Design review of a minibinder against a Methylobacterium sodium:calcium antiporter

Target sequence, possibly a single domain of the antiporter: MLKYALPFLACLMVVAATSAELQQPPTTAERAARIEALVSKAAALVEARGRAVFSEFRKRDSEWRFGEFYLFSVDFDGKILLNVEFPLREGTIRLKEKDADGNRYVEEFIEVARTSGSGWVDYMFPKPGQRYPSVKWSYIKSTTVDGTPALIGAGFYPD

Starting minibinder, 74 residues: MDIKDLTQEELVEYMRNKRKYKRISKKALEEYVEGLRRSNETGEPLEDFSPFDNPENLTDDEDAYIYSSSDLLR

In silico complex, binder last:
């Protein structure tokens, strides 16, 4: 019994070393680059496969859904096509919805998608499972969902 | 804006400076939070509403908070 405890202690040392490396949070540049890459990949998948790909985006502990990261999609009328962490918003029109600062952030998503094709937008929105809105930065990218113009996005909470 | 060159501290400070002169009462904040919770839990659209739409909700009181996630978690 005691002879088998030594392998677990060695595993603890390996975990402690990797935990020390993981104590440094990612830089803004690293977070931004990862999100831009994932959103761009998601936009291409939606363009190719339509809403059929949404089931992949909902899978927990996948590249599409981990920690506070999740995808959302909105058409250009402001209708929520996908919100992985707030699914009861799906099918509702949020064009005129204001965040806690009074900004119509869905309109800004659409404006960025229409005029720039992609870009970063800041607004107030709760983290998954949180009551209060937090500052959120989302990368927005233009796409089509089954031939309908839309955007897809994801972000991070700097706090 | 190109955010990739900002540290996390600089990004948070940018957002705080953008909002530092918008103070709302705790009552107004709680009303918005409850409305948002209900909207997210039922799907009912949040009305065209912000705590900043009513000037009576704005305050210079030192106990009022600029809307920040770090302040709300305390």
């Amino acid at each position: 019994m005691l002879k088998y405890a030594l392998p677990f202690l060695a595993c603890l040392m390996v975990v402690a070393a990797t935990s020390a490396e993981l104590q440094q949070p990612p830089t803004t540049a690293e977070r931004a680059a990862r999100i831009e890459a994932l959103v761009s990949k998601a936009a291409a998948l939606v363009e190719a496969r339509g809403r059929a790909v949404f089931s992949e985006f909902r899978k927990r502990d996948s590249e599409w859904r981990f920690g506070e990261f999740y995808l959302f999609s909105v058409d250009f009328d402001g209708k929520i096509l996908l919100n992985v962490e707030f699914p009861l918003r799906e099918g509702t029109i949020r064009l005129k919805e204001k965040d806690a600062d009074g900004n119509r952030y869905v309109e800004e998503f659409i404006e960025v998608a229409r005029t720039s094709g992609s870009g970063w937008v800041d607004y107030m929105f709760p983290k998954p499972g949180q009551r209060y809105p937090s500052v959120k930065w989302s990368y927005i990218k233009s796409t089509t969902v089954d031939g309908t113009p839309a955007l897809i996005g994801a972000g991070f909470y700097p706090d | 804006m190109d955010i990739k060159d900002l540290t996390q501290e600089e990004l948070v400070e940018y957002m705080r400076n953008k909002r530092k002169y918008k103070r709302i009462s705790k009552k107004a904040l709680e009303e918005y939070v409850e409305g948002l919770r209900r909207s997210n839990e039922t799907g009912e659209p949040l009305e065209d509403f912000s705590p900043f739409d009513n000037p009576e909700n704005l305050t210079d009181d030192e106990d009022a908070y600029i809307y920040s996630s770090s302040d709300l978690l305390r």

The site spanned three neighbouring parts of the target. The binder's N-terminus and first helix lay against target Thr28 and a sheet bearing Trp120, Asp122, Trp137 and Phe156. Its second helix ran past target Arg131 and Tyr132, and the loop after that helix followed the target loop from Arg94 to Arg104. All structures and binding effects described here were predicted by computation, and none was measured in a laboratory.

Each mutant was made from the best design so far, called the parent, and compared with it. Residues belong to the binder unless marked as the target's.

1. Lys20→Pro replaced a loop residue that had no stable contact with the target. Predicted binding was stronger, and this mutant became the parent. Pro20 made no stable contact either, although contacts near the N-terminus rearranged. Proline may have helped indirectly by restricting the loop after the first helix.

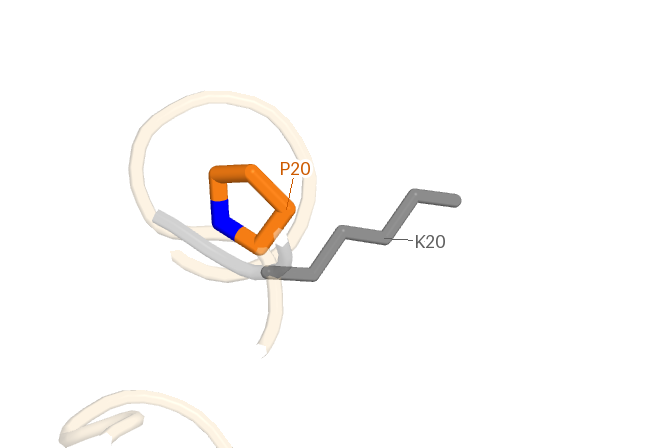
Lys20→Pro is shown with the old side chain gray and the new one orange; target residues, blue in other close-ups, are too distant to be drawn. Dashes in these pictures mark polar contacts in a single prediction; the discussion ignores those that don't recur across predictions.

2. Leu11→Ser and Glu34→Arg changed both helices. Leu11 had rested against target Thr28, Trp137 and Pro158, while Glu34 had only grazed target Arg131. The modelled interface deteriorated sharply. Ser11 kept only marginal contact, and Arg34 had no lasting partner. Lost hydrophobic packing was a likely cause, though the two mutations were not tested separately.

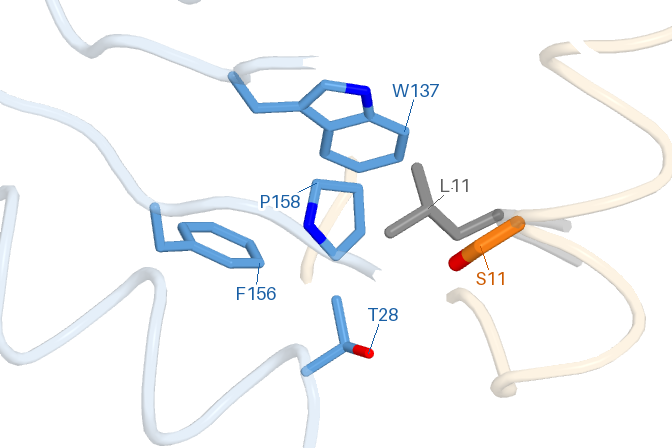
Leu11→Ser is shown with target Thr28, Trp137, Phe156 and Pro158.

3. Gln8→Asp and Glu47→Asp shortened two side chains. Gln8, in the first helix, had hydrogen-bonded to target Thr28, and loop residue Glu47 had lacked a regular partner. The calculation favored the pair, and both were carried forward. Asp8 bonded to both the backbone and side chain of target Thr28, while Asp47 settled against target Lys96. Either contact could have supplied the gain.

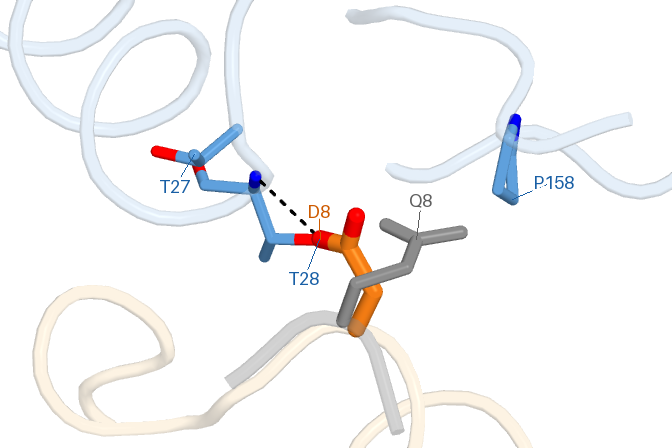
Gln8→Asp appears beside target Thr27, Thr28 and Pro158.

4. Lys18→Tyr replaced a first-helix residue that had formed a salt bridge with target Asp122. Predicted binding was much weaker. Tyr18 still touched that aspartate but could not pair with its charge, and Asp48 lost contacts with target Lys96 and Lys98. Position 18 appeared to need positive charge as well as contact.

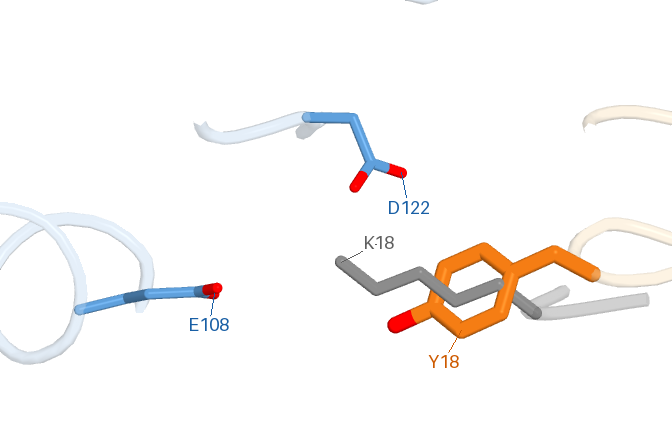
Lys18→Tyr is drawn with target Glu108 and Asp122.

5. Pro45→Ile altered a loop residue that had just brushed target Arg94. Predicted binding was essentially unchanged, so the parent was kept. Ile45 reached target Thr92, and hydrogen bonds appeared nearby to target Arg89 and Arg94. The contacts did not explain why these additions brought no benefit.

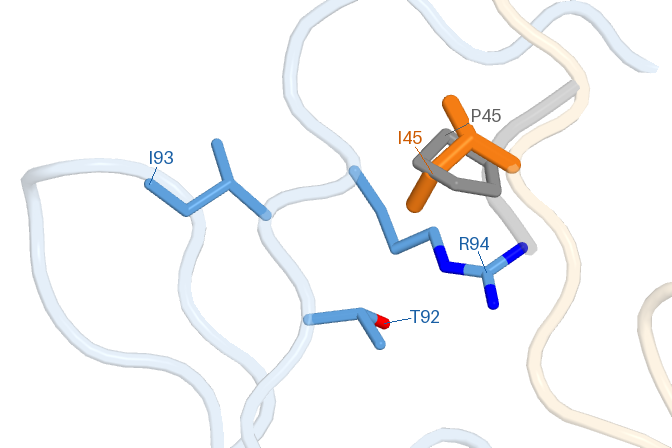
Pro45→Ile is shown near target Thr92, Ile93 and Arg94.

6. Val33→Tyr enlarged a second-helix residue that had sat against target Arg131 and Tyr132. The calculation showed no clear preference, and valine stayed. Tyr33 contacted target Tyr132 and Pro133, while Glu30 lost its hydrogen bond to target Tyr132. The larger ring seemed to trade one set of contacts for another.

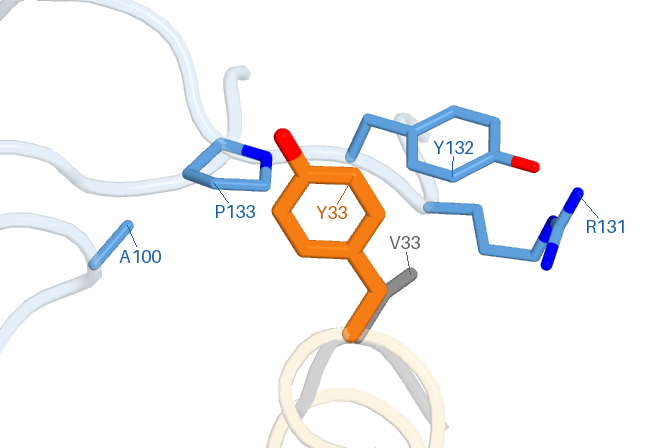
Val33→Tyr appears with target Ala100, Arg131, Tyr132 and Pro133.

7. Glu30→His changed a second-helix residue that had made a salt bridge to target Arg131 and a hydrogen bond to target Tyr132. This left predicted binding about the same and was not retained. His30 preserved only the hydrogen bond, suggesting that this salt bridge contributed little.

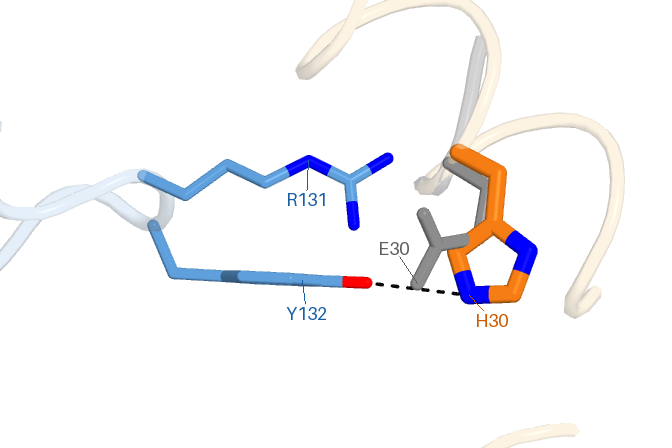
Glu30→His is drawn beside target Arg131 and Tyr132.

8. Leu29→Tyr replaced a second-helix residue that had leaned on target Tyr132. The modelled interface improved, and the mutant became the parent. Tyr29 kept the same partner, Glu30 gained packing against it too, and Leu72 reached target Pro158. An aromatic neighbour may have suited the target tyrosine better than an aliphatic one.

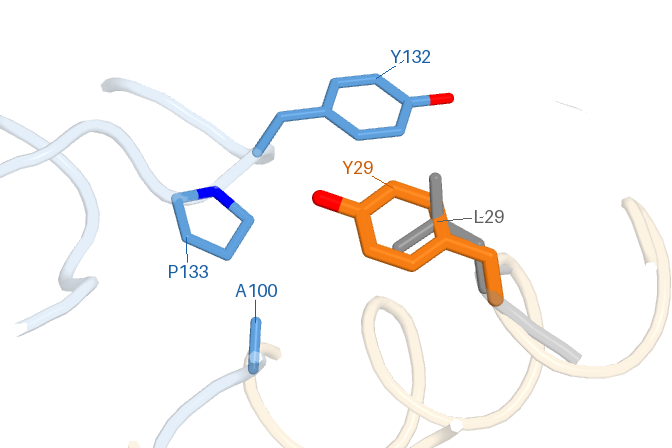
Leu29→Tyr is shown with target Ala100, Tyr132 and Pro133.

9. Asp53→His exchanged a loop residue that had formed a salt bridge with target Lys98. Predicted binding was greatly reduced. His53 lay against target Asp101 and Gly102 instead, and the binder shifted, separating Tyr29 from target Tyr132 and Leu11 from target Pro158. The salt bridge had probably helped hold the binder in position.

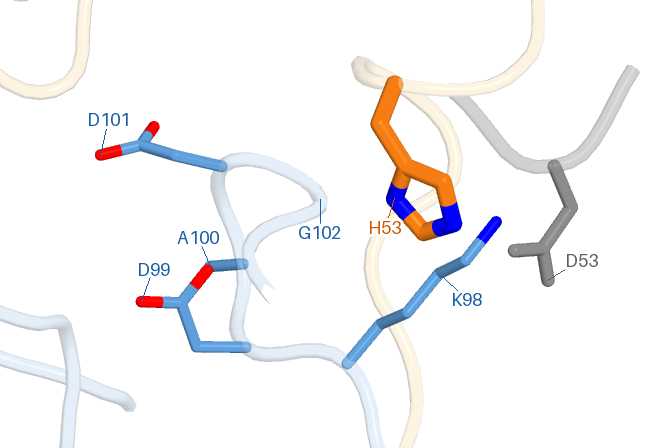
Asp53→His is shown along target Lys98 to Gly102, with the old binder superimposed on the new pose.

10. Gly35→Arg, in the second helix, was combined with Pro45→Ile in the following loop. Neither old residue had consistently touched the target in this parent. The calculation disfavored the combination. Ile45 again met target Thr92, Arg35 found no stable partner, and Arg19 lost its bonds to target Asp122. Since Pro45→Ile alone had been neutral in an earlier parent, Arg35 was the likelier cause.

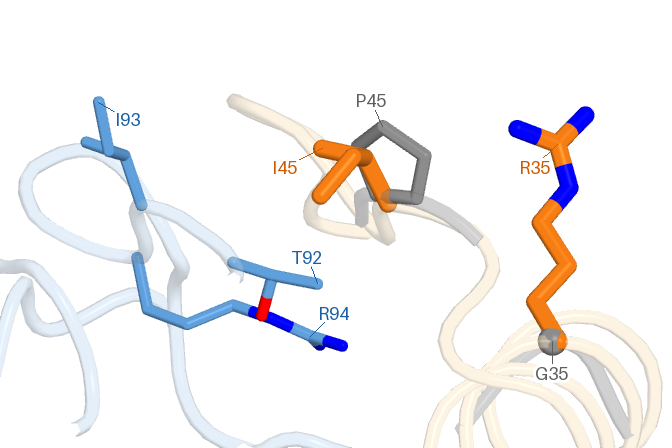
Pro45→Ile and Gly35→Arg are drawn with target Thr92, Ile93 and Arg94.

11. Glu34→Gln and Asp48→Thr neutralized two acids. Glu34 had paired with target Arg131. Loop residue Asp48 had made a backbone hydrogen bond with target Lys96, lain against target Lys98 and formed a salt bridge with target Arg104. Weaker binding was predicted. Gln34 scarcely reached its former partner, and Thr48 merely rested on target Lys96. Either lost salt bridge could have mattered.

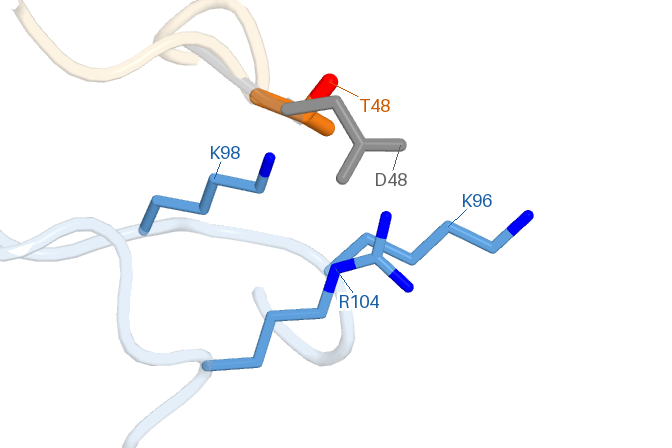
Asp48→Thr appears among target Lys96, Lys98 and Arg104.

12. Asp8→Pro came with Val33→Ile. Asp8 had hydrogen-bonded to target Thr28, and Val33 had contacted target Arg131 and Tyr132. Predicted binding was reduced. Pro8 touched target Pro158 instead, while Ile33 kept valine's partners and added target Pro133. Loss of the aspartate's hydrogen bonds was a plausible cause, although neither mutation was tested alone.

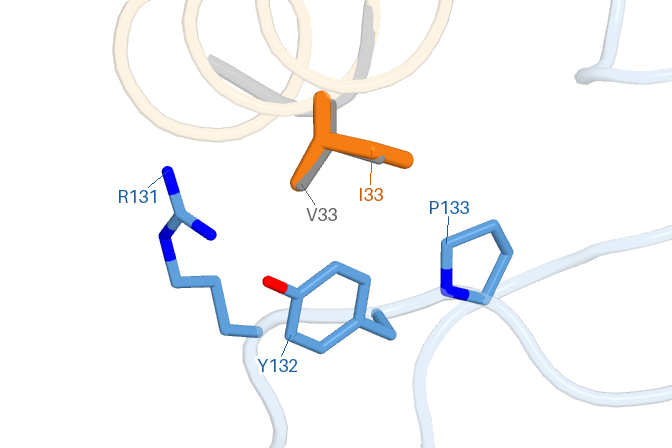
Val33→Ile is shown beside target Arg131, Tyr132 and Pro133.

13. Phe49→Tyr added a hydroxyl to a loop residue in glancing contact with target Lys98. There was no appreciable change in predicted binding, and phenylalanine remained. Tyr49 was equally peripheral, so the hydroxyl probably had little to engage, although neighbouring loop contacts rearranged.

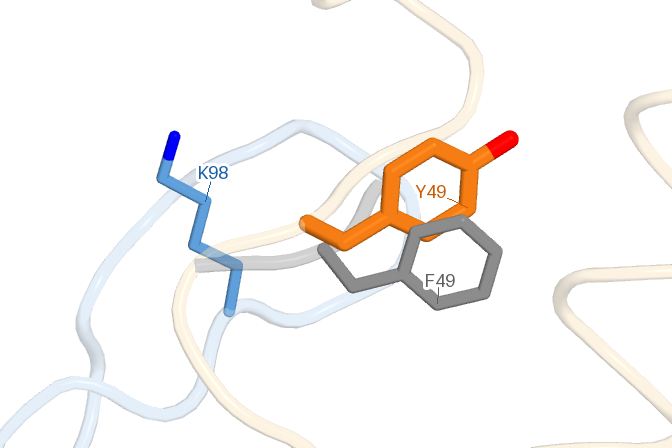
Phe49→Tyr is drawn with target Lys98.

14. Asp48→Trp replaced the loop aspartate that had engaged target Lys96, Lys98 and Arg104. It was strongly disfavored by the calculation. Trp48 made no persistent target contact, and both helices lost interactions as well. A bulky, neutral ring apparently could not substitute for a small acid among these basic residues.

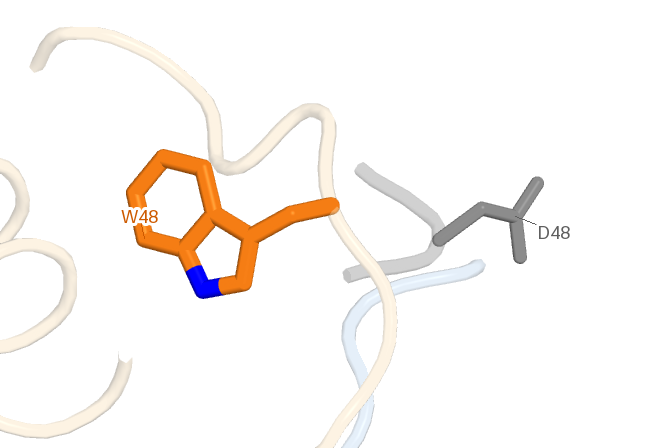
Asp48→Trp is shown with the old binder superimposed on the new pose and no target residue near enough to draw.

15. Lys4→Leu and Tyr14→Trp altered the N-terminal loop and first helix. Lys4 had lain along target Ala32 and Ala33 and formed a salt bridge with target Glu36, while Tyr14 had touched target Trp137. The modelled interface deteriorated. Leu4 contacted target Ala29 and Ala32, and Trp14 stayed on target Trp137. The missing salt bridge may have been responsible, but a cost from the larger ring could not be excluded.

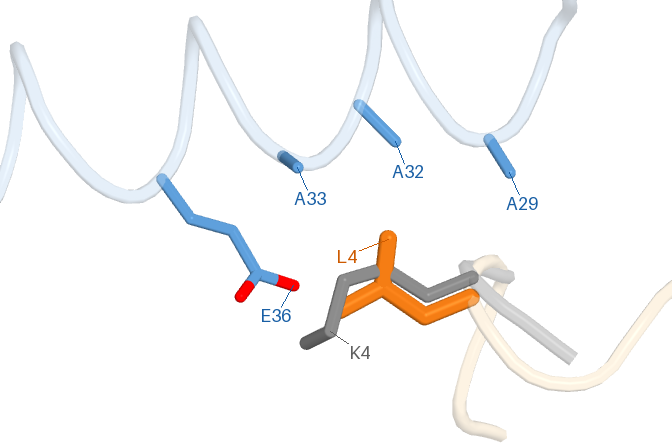
Lys4→Leu appears with target Ala29, Ala32, Ala33 and Glu36.

16. Asp47→Gln changed the loop residue that had rested on target Lys96. Predicted binding was weaker. Gln47 had no regular partner, just as Glu47 had none earlier. Because both longer side chains failed to hold this contact, aspartate's short reach probably mattered, perhaps together with its charge.

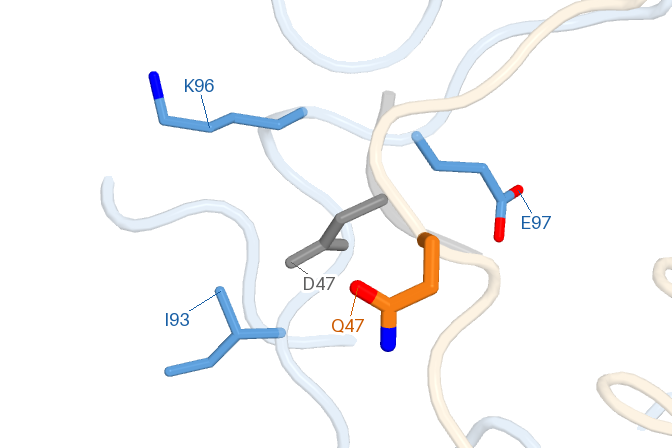
Asp47→Gln is shown near target Ile93, Lys96 and Glu97.

17. Tyr14→Phe was paired with Pro51→Tyr. Tyr14 had contacted target Trp137, and loop residue Pro51 had sat on target Ala100. This mutant was disfavored by the calculation. Phe14 kept the aromatic contact, but Tyr51 made no lasting contact and the binder moved on the target. That pattern pointed toward the proline replacement without isolating it.

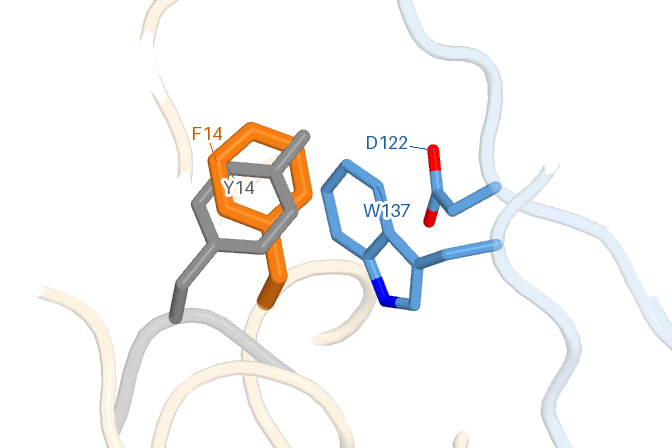
Tyr14→Phe is drawn beside target Asp122 and Trp137.

18. Ser50→Asp put an acid at a loop position that had touched target Lys98. The result was reduced predicted binding. Asp50 still touched that lysine without forming a salt bridge, and contacts at the N-terminus rearranged. Repulsion from target Asp99 and Asp101 was possible, but the contacts gave no clear explanation.

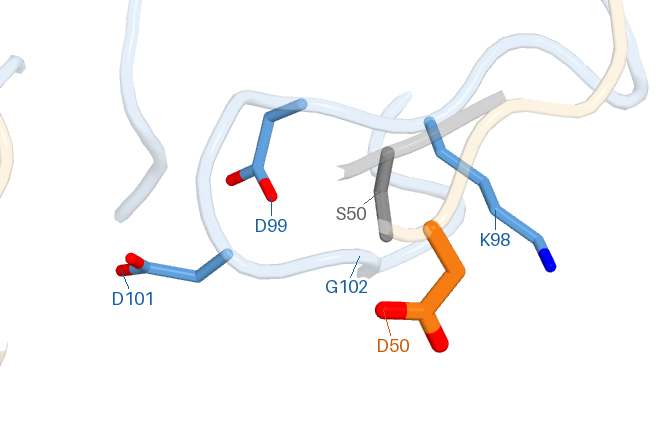
Ser50→Asp appears with target Lys98, Asp99, Asp101 and Gly102.

19. Asp8→Gln and Asp48→Glu lengthened two side chains. Asp8 had bonded to the backbone and side chain of target Thr28, and Asp48 had engaged target Lys96, Lys98 and Arg104. Predicted binding was far weaker. Gln8 kept only the side-chain bond. Glu48 retained the salt bridge and touched target Lys96, but lost the backbone bond to it and the contact with target Lys98. Short side chains probably fitted better at one or both positions.

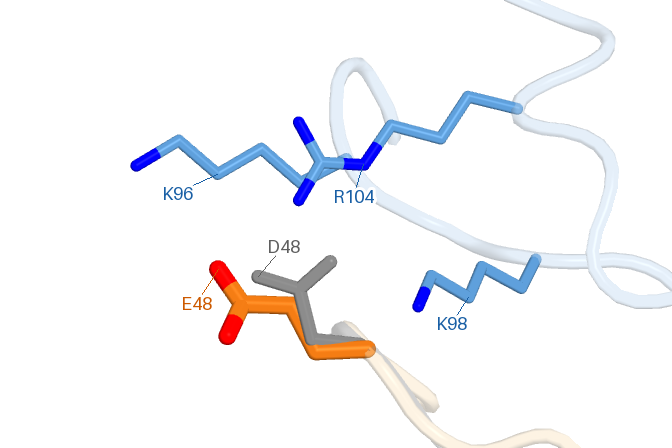
Asp48→Glu is shown among target Lys96, Lys98 and Arg104.

The best design overall was mutant 8, which carried Gln8→Asp, Lys20→Pro, Leu29→Tyr and Glu47→Asp. Its predicted binding was far stronger than that of the starting design, and its interface was modelled with confidence.

Final sequence: MDIKDLTDEELVEYMRNKRPYKRISKKAYEEYVEGLRRSNETGEPLDDFSPFDNPENLTDDEDAYIYSSSDLLR

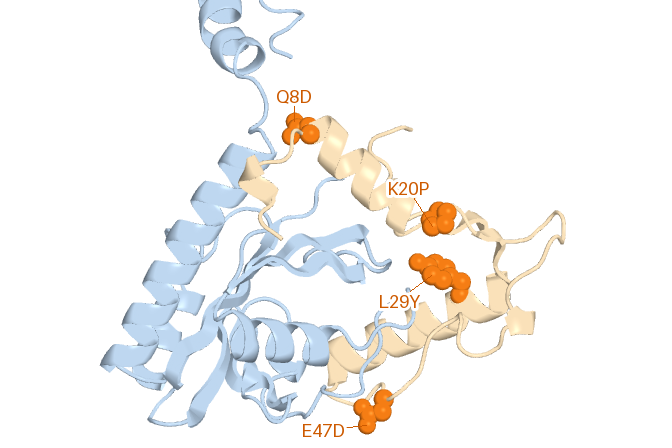
The final complex is shown with the target pale blue, the binder pale orange and the side chains that differ from the start as orange spheres.

At the target's sheet and adjoining helix, the predictions favored hydrophobic packing flanked by polar contacts. Ile3, Leu11, Tyr14 and Met15 covered target Trp137, with Asp8 bonded to target Thr28, Lys4 paired with target Glu36 and Lys18 with target Asp122. Of these, only Lys18 was tested by a single mutation. Further along the binder, proline was favored at position 20 and tyrosine at 29, against target Tyr132. At the target's basic loop, the calculation preferred aspartates at 47, 48 and 53, facing target Lys96, Arg104 and Lys98.

The predictions argued against replacing those aspartates or Lys18 with neutral side chains, and against adding another acid at position 50. Paired mutations also cautioned, less conclusively, against shrinking Leu11, lengthening Asp48, replacing Asp8 or Pro51, and placing arginine at 35. Larger side chains at 33, 45 and 49 brought no predicted gain.